# A helical minibinder against a STAS/SEC14 domain protein

A phenylalanine stood out on the target, with side chains from two helices of the starting binder gathered around its ring. The target was a STAS/SEC14 domain-containing protein from Motiliproteus, possibly a single domain of it, and the binder was a 76-residue miniprotein. All structures and binding outcomes here came from a model, and none was measured.

Target sequence: MDAIVAARIEISRRGEMLHALMTGRVCPTSIRLAFLDIASCCLEHNIGRLLLEDRSSFRGSAQLKPQDVFELSLCFSEWFRGRQVAYVCRETDFDLGLGVMTCKANGLNIECFGSYDQGLSWLLHAHSQPPLSELGPELLVDRQLVS

Starting binder: SDEPVTAEELREQLDALEKLIRVLHAKGQRTQAVTDRFLARVQALKDEVAAAGDDPAALERIRDKLNQVLKDYDRQ

Predicted starting complex, target first:
């Protein structure tokens, strides 16, 4: 494990949706901690819809191996079971694609999008919720993860 | 992403995709016809990796093809 890879998460609530923004450099430990923090927020606030905006990177030696992607995806599927997840990442690589498909195979209602607006549209489609712009965000978590 | 792709990395990814394809077939989420078609595409890319050696341009083209195979498979 690398000594320190700074990852930051910011989680806010907009009505019946959480928006989680992940930035910075991640390693296997820090990305697990970020996902656990997000899942805890979903449980604490009884939120069924998540927009997870991933702007982090695994660059360098911290990159996950495919087996680690499978294992993380299994955990992710269990942590977010029963929720609708829009995973937003501008650069879809193999690991993300493998992970999202693995989550879908395990029954998670998840899709990957290239933009915030696409993910948001998908989360709100066919729902009778007020427009999110009227609800205003409520910041719940803003922290740097050190592992 | 911005690091040069290696043949070893591509082989690991192709093996992982093959496992996923077989798992989804075993779970009944994909037909035998789809499974056979995509296993053939994976094998073709494995053959391309073996032929590419350390050629960075060839390996990048294979990476692009692999990403497309995954996207196509997701649409099944």
């Amino acid at each position: 494990m690398d000594a320190i890879v700074a990852a930051r998460i910011e989680i806010s609530r907009r009505g019946e949706m959480l928006h989680a923004l992940m930035t910075g450099r991640v390693c296997p430990t820090s990305i697990r901690l970020a996902f656990l923090d997000i899942a805890s927020c979903c449980l604490e606030h009884n939120i069924g819809r998540l927009l997870l905006e991933d702007r982090s990177s695994f660059r360098g030696s911290a990159q996950l191996k495919p087996q680690d992607v499978f294992e993380l995806s299994l955990c992710f599927s269990e942590w977010f079971r029963g929720r609708q997840v829009a995973y937003v990442c501008r650069e879809t690589d193999f690991d993300l694609g493998l992970g999202v498909m693995t989550c879908k195979a395990n029954g998670l209602n998840i899709e990957c999008f290239g933009s915030y607006d696409q993910g948001l549209s998908w989360l709100l489609h066919a729902h009778s919720q007020p427009p999110l712009s009227e609800l205003g965000p409520e910041l719940l978590v803003d922290r740097q993860l050190v592992s | 992403s911005d690091e040069p792709v290696t043949a070893e990395e591509l082989r690991e990814q192709l093996d992982a995709l093959e496992k996923l394809i077989r798992v989804l077939h075993a779970k009944g989420q994909r037909t035998q016809a789809v499974t056979d078609r995509f296993l053939a595409r994976v094998q073709a890319l494995k053959d391309e990796v073996a032929a590419a050696g350390d050629d960075p341009a060839a390996l990048e083209r294979i990476r692009d093809k692999l990403n497309q195979v995954l996207k196509d498979y997701d649409r099944q």

That phenylalanine was the target's F94, contacted by the binder's Q13 and L17 from helix 1 and by L66 and L70 from helix 3. The target's P66, F70, L98, M101 and A105 extended the nonpolar surface. Salt bridges joined binder E12 to target K65 and binder D74 to target K104, and binder Q29 made a hydrogen bond to the backbone of target A105.

Each mutant was made from the best design so far and compared with it. All mutations were in the binder.

## Helix 1 and the target's nonpolar face

L17P was predicted to destabilize the complex severely. The leucine had rested against the target's F94, and with proline the model found no reliable binding arrangement. Proline lacks the amide hydrogen that a helix needs for its backbone hydrogen bonds, so it probably distorted helix 1 as well as removing a nonpolar contact. The starting design was kept.

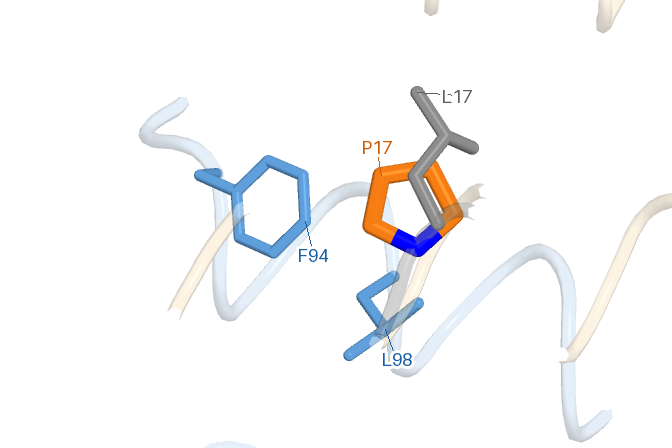
L17P laid onto the earlier design's pose near target F94 and L98, with the old side chain in gray, the new one in orange and target residues in blue. Dashes in these pictures mark polar contacts in a single prediction; a bond that most other predictions lack is treated as absent in the text.

A16F was computed to be favorable. The alanine had touched the target's P66 and F70, and the phenylalanine kept both while reaching Q67 and L98. A broad ring probably covered nonpolar surface that a methyl group had left open.

Contacts shifted elsewhere too. Binder N67 gained a contact with target D93 and a hydrogen bond to the backbone of F94, and binder Q29 settled against A105. The binder's E12, L17 and L20 lost their contacts with the target's P66, F94 and L98, respectively. A16F was carried forward.

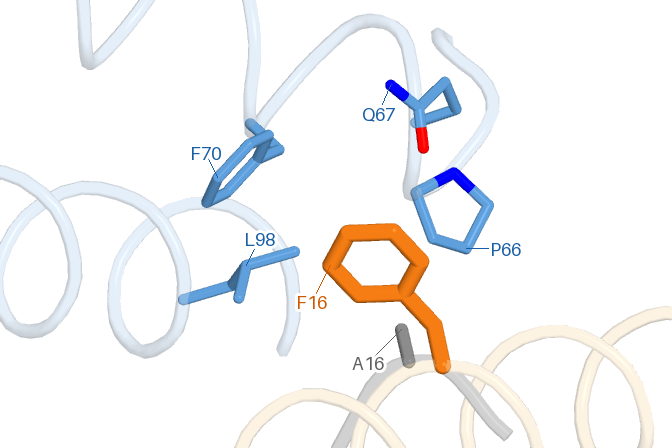
A16F with target P66, Q67, F70 and L98.

For L20F, the prediction was a large stabilization of the complex. In the best design so far, the leucine had reached only the target's M101, whereas the phenylalanine met F70, L98, M101 and T102. Sitting one helical turn from binder F16, it shared the target's F70 and L98 with that ring, and the two likely buried a continuous hydrophobic patch. Binder L70 lost its contact with target G97, evidently a tolerable loss. The design with F16 and F20 became the best so far.

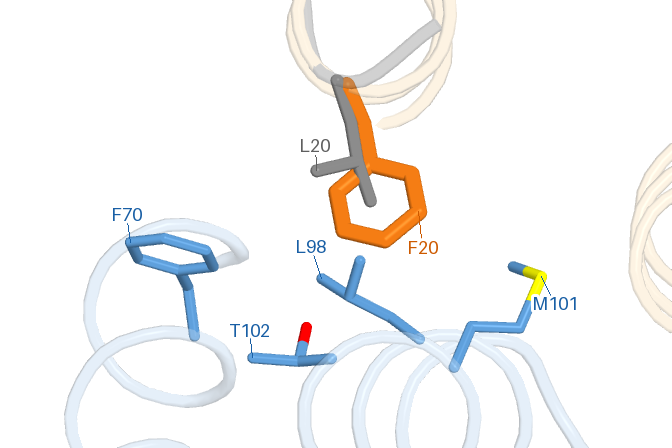
L20F with target F70, L98, M101 and T102.

The double mutant F16M/K71L was computed to be highly unfavorable. Binder F16 had lain against the target's P66, Q67, F70 and L98, and K71, on helix 3, against T92. The mutant could not be placed on the target with any certainty. Flexible methionine may have been a poor substitute for a flat ring, but the effects of the two mutations could not be separated. Neither was kept.

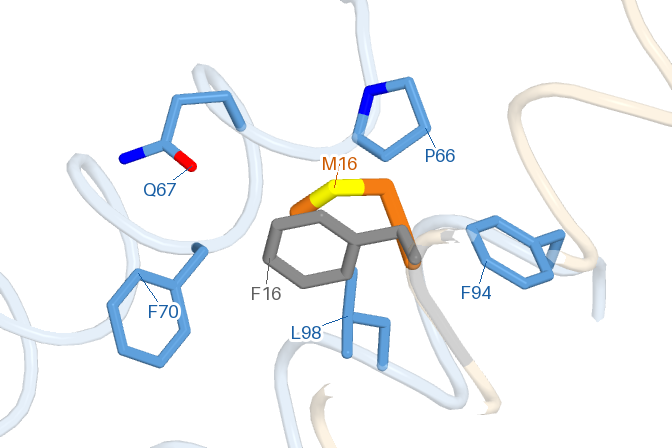
F16M laid onto the earlier design's pose, with target P66, Q67, F70, F94 and L98.

Q13Y was predicted to destabilize the complex strongly. The glutamine had contacted the target's F94, and the tyrosine kept that contact and added P66. The contacts did not explain the result, though they showed that touching more of the target need not improve a design. Q13 stayed.

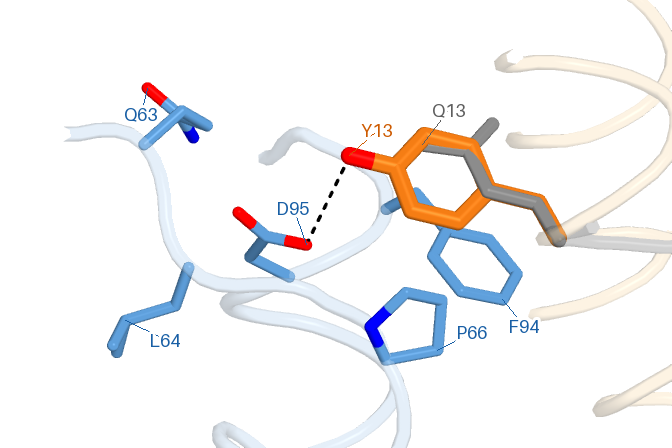
Q13Y with target Q63, L64, P66, F94 and D95.

## Helix 3, the loop and the surroundings of target F94

D74W, near the end of helix 3, came out as very unfavorable in the calculation. The aspartate had touched the target's M101 and formed a salt bridge with K104, while lying close to the like-charged E111. Tryptophan removed that possible repulsion and contacted V100, M101, K104 and C112, but it could not make the salt bridge. The charge pair was probably worth more than the added nonpolar contact, although the bulk of the indole may also have been a burden. D74 was retained.

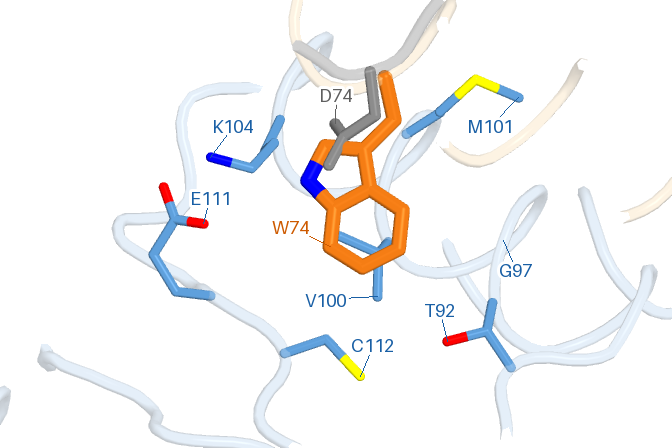
D74W with nearby target residues, including V100, M101, K104, E111 and C112.

A large destabilization was predicted for Q13L/L66V. Both original side chains had touched the target's F94, from different helices, and the mutant gave no dependable model of the complex. Leucine removed the polar amide at position 13, while valine was shorter at position 66 and, being branched near the backbone, less suited to a helix. Either change or both could have been responsible, and the pair was dropped.

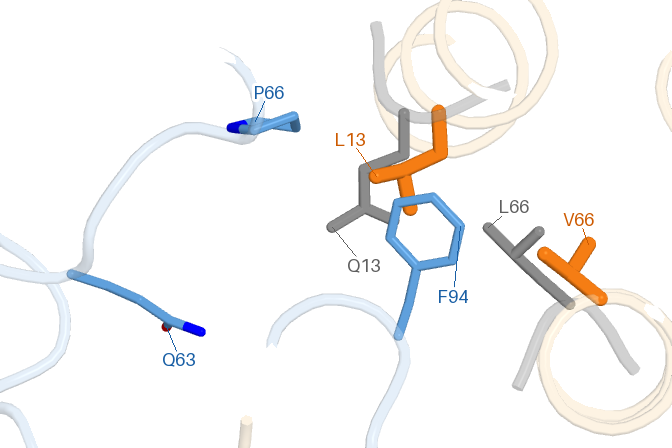
Q13L/L66V with target Q63, P66 and F94.

R30Q, in the loop after helix 1, was predicted to leave the stability of the complex about the same. Neither the arginine nor the glutamine made a lasting contact with the target, which fitted the lack of effect. The neighboring binder Q29 lost its packing against target A105 at no evident cost. The best design so far kept R30.

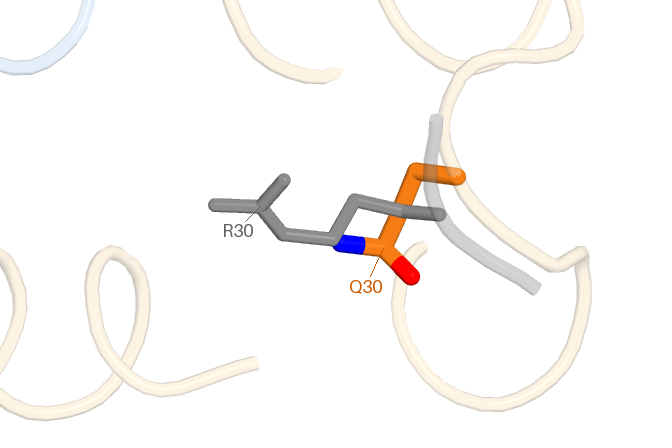
R30Q, with no target residue close enough to be drawn.

The single mutation L66H was computed to be strongly unfavorable. Leucine had given the target's F94 a purely nonpolar partner, and with histidine no binding mode could be assigned with confidence. A polar, rigid ring probably matched this spot poorly in both chemistry and shape. L66 remained.

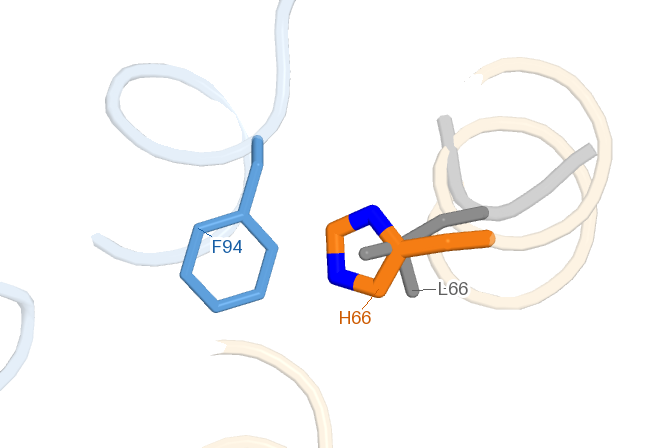
L66H beside target F94.

Back on helix 1, F16H was predicted to destabilize the complex greatly. The phenylalanine had spanned the target's P66, Q67, F70 and L98, while the histidine mutant had no well-defined position on the target. Since even alanine had supported a modelled complex here, smaller size alone was an unlikely cause. More plausibly, the ring nitrogens were costly to bury against a mostly nonpolar surface. F16 was kept.

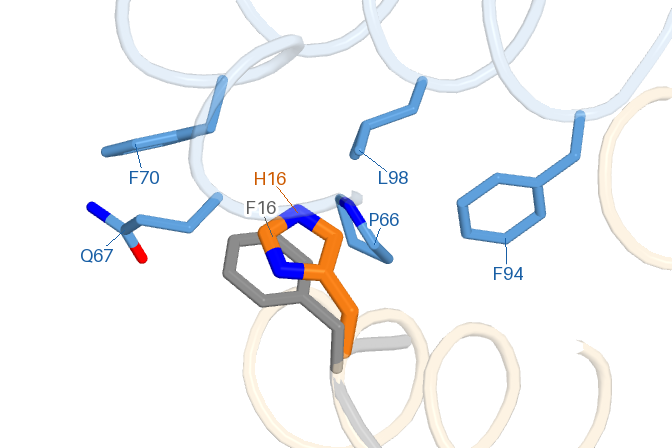
F16H laid onto the earlier design's pose, with target P66, Q67, F70, F94 and L98.

## The rim near target T92 and the patch around M101

K19W/K71I was predicted to stabilize the complex. Position 19, on helix 1, had no persistent contact with the target as either lysine or tryptophan. On helix 3, K71 had leaned against the target's T92, which the isoleucine only grazed. These contacts did not account for the gain. Removing two positive charges or altering the binder's own packing might have mattered, but neither mutation was tested alone. Both were carried into the new best design so far.

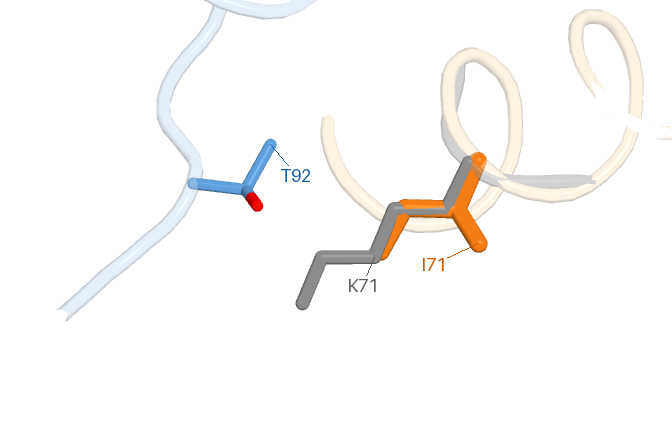
K71I beside target T92.

With Y73F, the computed stability was essentially unchanged. Tyrosine and phenylalanine both lay against the target's M101, which suggested that the ring supplied the contact and the hydroxyl added little. Aromatic rings generally pair well with methionine's polarizable sulfur. Y73 was left in place.

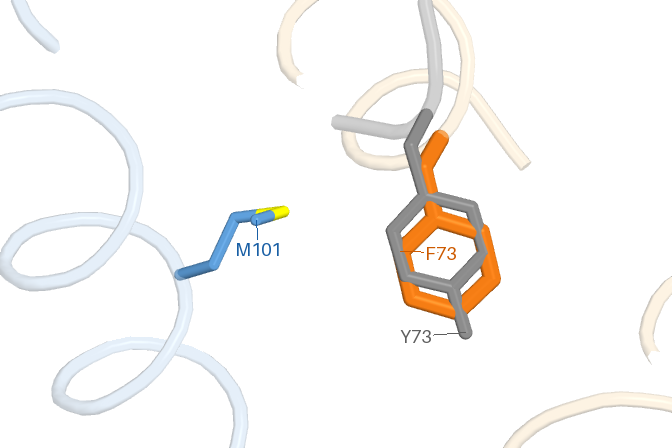
Y73F beside target M101.

The calculation marked N67E/Y73E as highly unfavorable. Binder N67 had touched the target's D93 and hydrogen-bonded to the backbone of F94. Glutamate kept the D93 contact but lost the hydrogen bond, and it brought a negative charge beside an acidic residue. At position 73, glutamate still touched target M101, but with a charged side chain in place of a ring. Binder D74 also lost its contact with M101, while binder L70 regained target G97. Both mutations had plausible chemical costs, so the loss could not be assigned to either one, and neither was adopted.

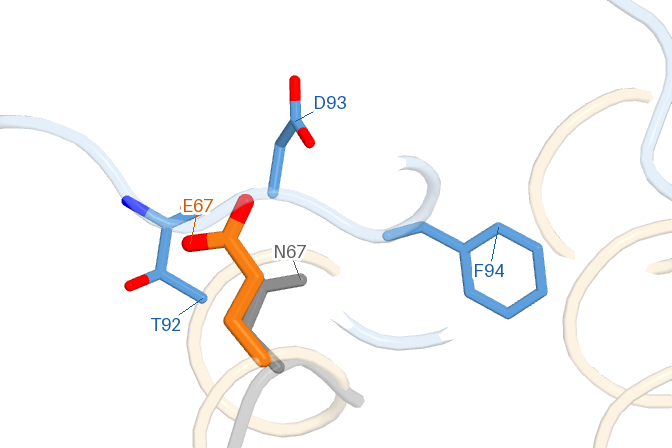
N67E with target T92, D93 and F94.

L70Y was predicted to destabilize the complex by a wide margin. The binder's leucine had bridged the target's F94 and M101, and the tyrosine kept both and added T92 and G97. At the same time, binder N67 lost its contact with target D93, and binder Y73 lost M101. The larger ring probably crowded this part of the interface and displaced its neighbors on helix 3. The leucine stayed.

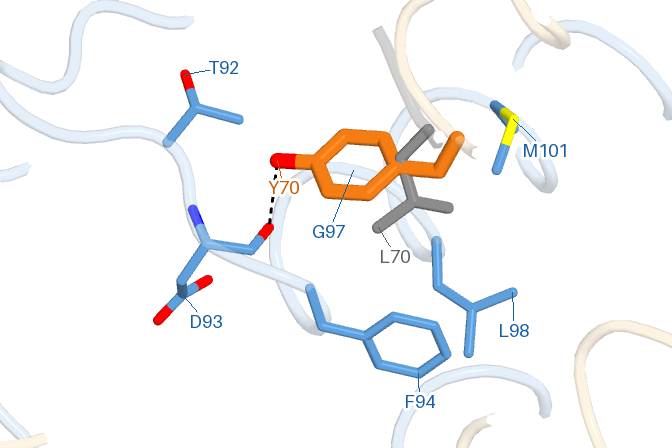
L70Y with target T92, D93, F94, G97, L98 and M101.

F20H was computed to be very unfavorable. Like the phenylalanine, the histidine touched the target's F70, L98 and M101, and it replaced the packing against T102 with a hydrogen bond. Binder L24 gained a contact with M101, and binder D74 lost its own. The new hydrogen bond apparently did not repay the cost of burying a smaller, polar ring among hydrophobic side chains. F20 was retained.

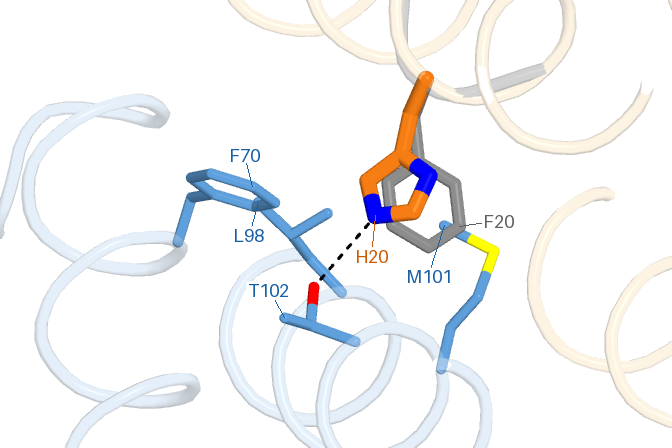
F20H with target F70, L98, M101 and T102.

For L66Y, the model predicted a severe destabilization. The leucine had contacted the target's F94, and with tyrosine no trustworthy arrangement of the complex emerged. Together with the histidine result, this suggested a space suited to a moderate aliphatic side chain and not to a ring bearing polar atoms. The mutant that included valine was consistent with a need for leucine's shape, though it also carried Q13L. L66 was kept.

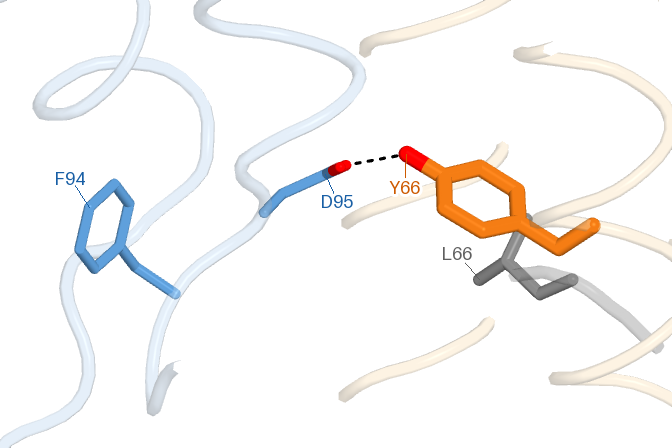
L66Y with target F94 and D95.

## The whole interface

The best design overall carried A16F/K19W/L20F/K71I. It was predicted to form a much more stable complex than the starting design, and its interface was modelled with confidence. It also showed a contact between binder E3 and target G60, in a loop.

Final binder: SDEPVTAEELREQLDFLEWFIRVLHAKGQRTQAVTDRFLARVQALKDEVAAAGDDPAALERIRDKLNQVLIDYDRQ

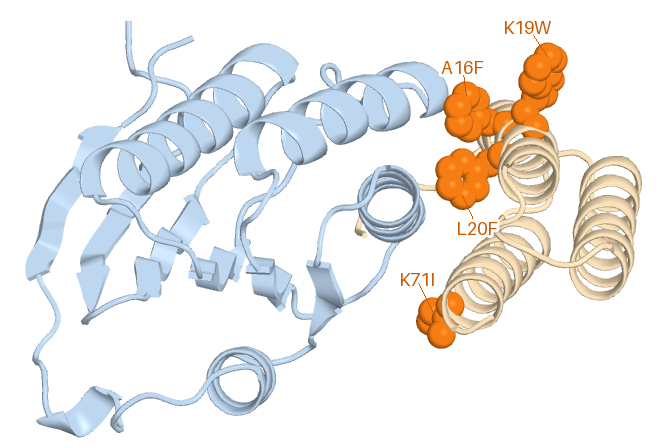
The whole final complex, with the target in pale blue, the binder in pale orange and the side chains that differ from the start as orange spheres.

The predictions favored phenylalanines at binder positions 16 and 20, covering the target's P66, F70, L98, M101 and T102 from an unbroken helix 1. Around the target's F94, they favored keeping the binder's Q13, L66 and L70, with an aromatic ring at binder position 73, either tyrosine or phenylalanine, against target M101. The best design also kept its polar links: binder E12 and D74 paired with target K65 and K104, and binder Q29 and N67 bonded to the backbone of target A105 and F94. Of these, only D74 was mutated alone. W19 and I71 were favored as a pair, for reasons that remained unclear.

The predictions argued against proline within helix 1, histidine at binder positions 16, 20 or 66, tyrosine at 13, 66 or 70, and trading the D74 salt bridge for bulk. Glutamates at 67 and 73 were disfavored together. Overall, the model favored added nonpolar bulk facing the target's F70 and L98, and side chains of the original size around its F94.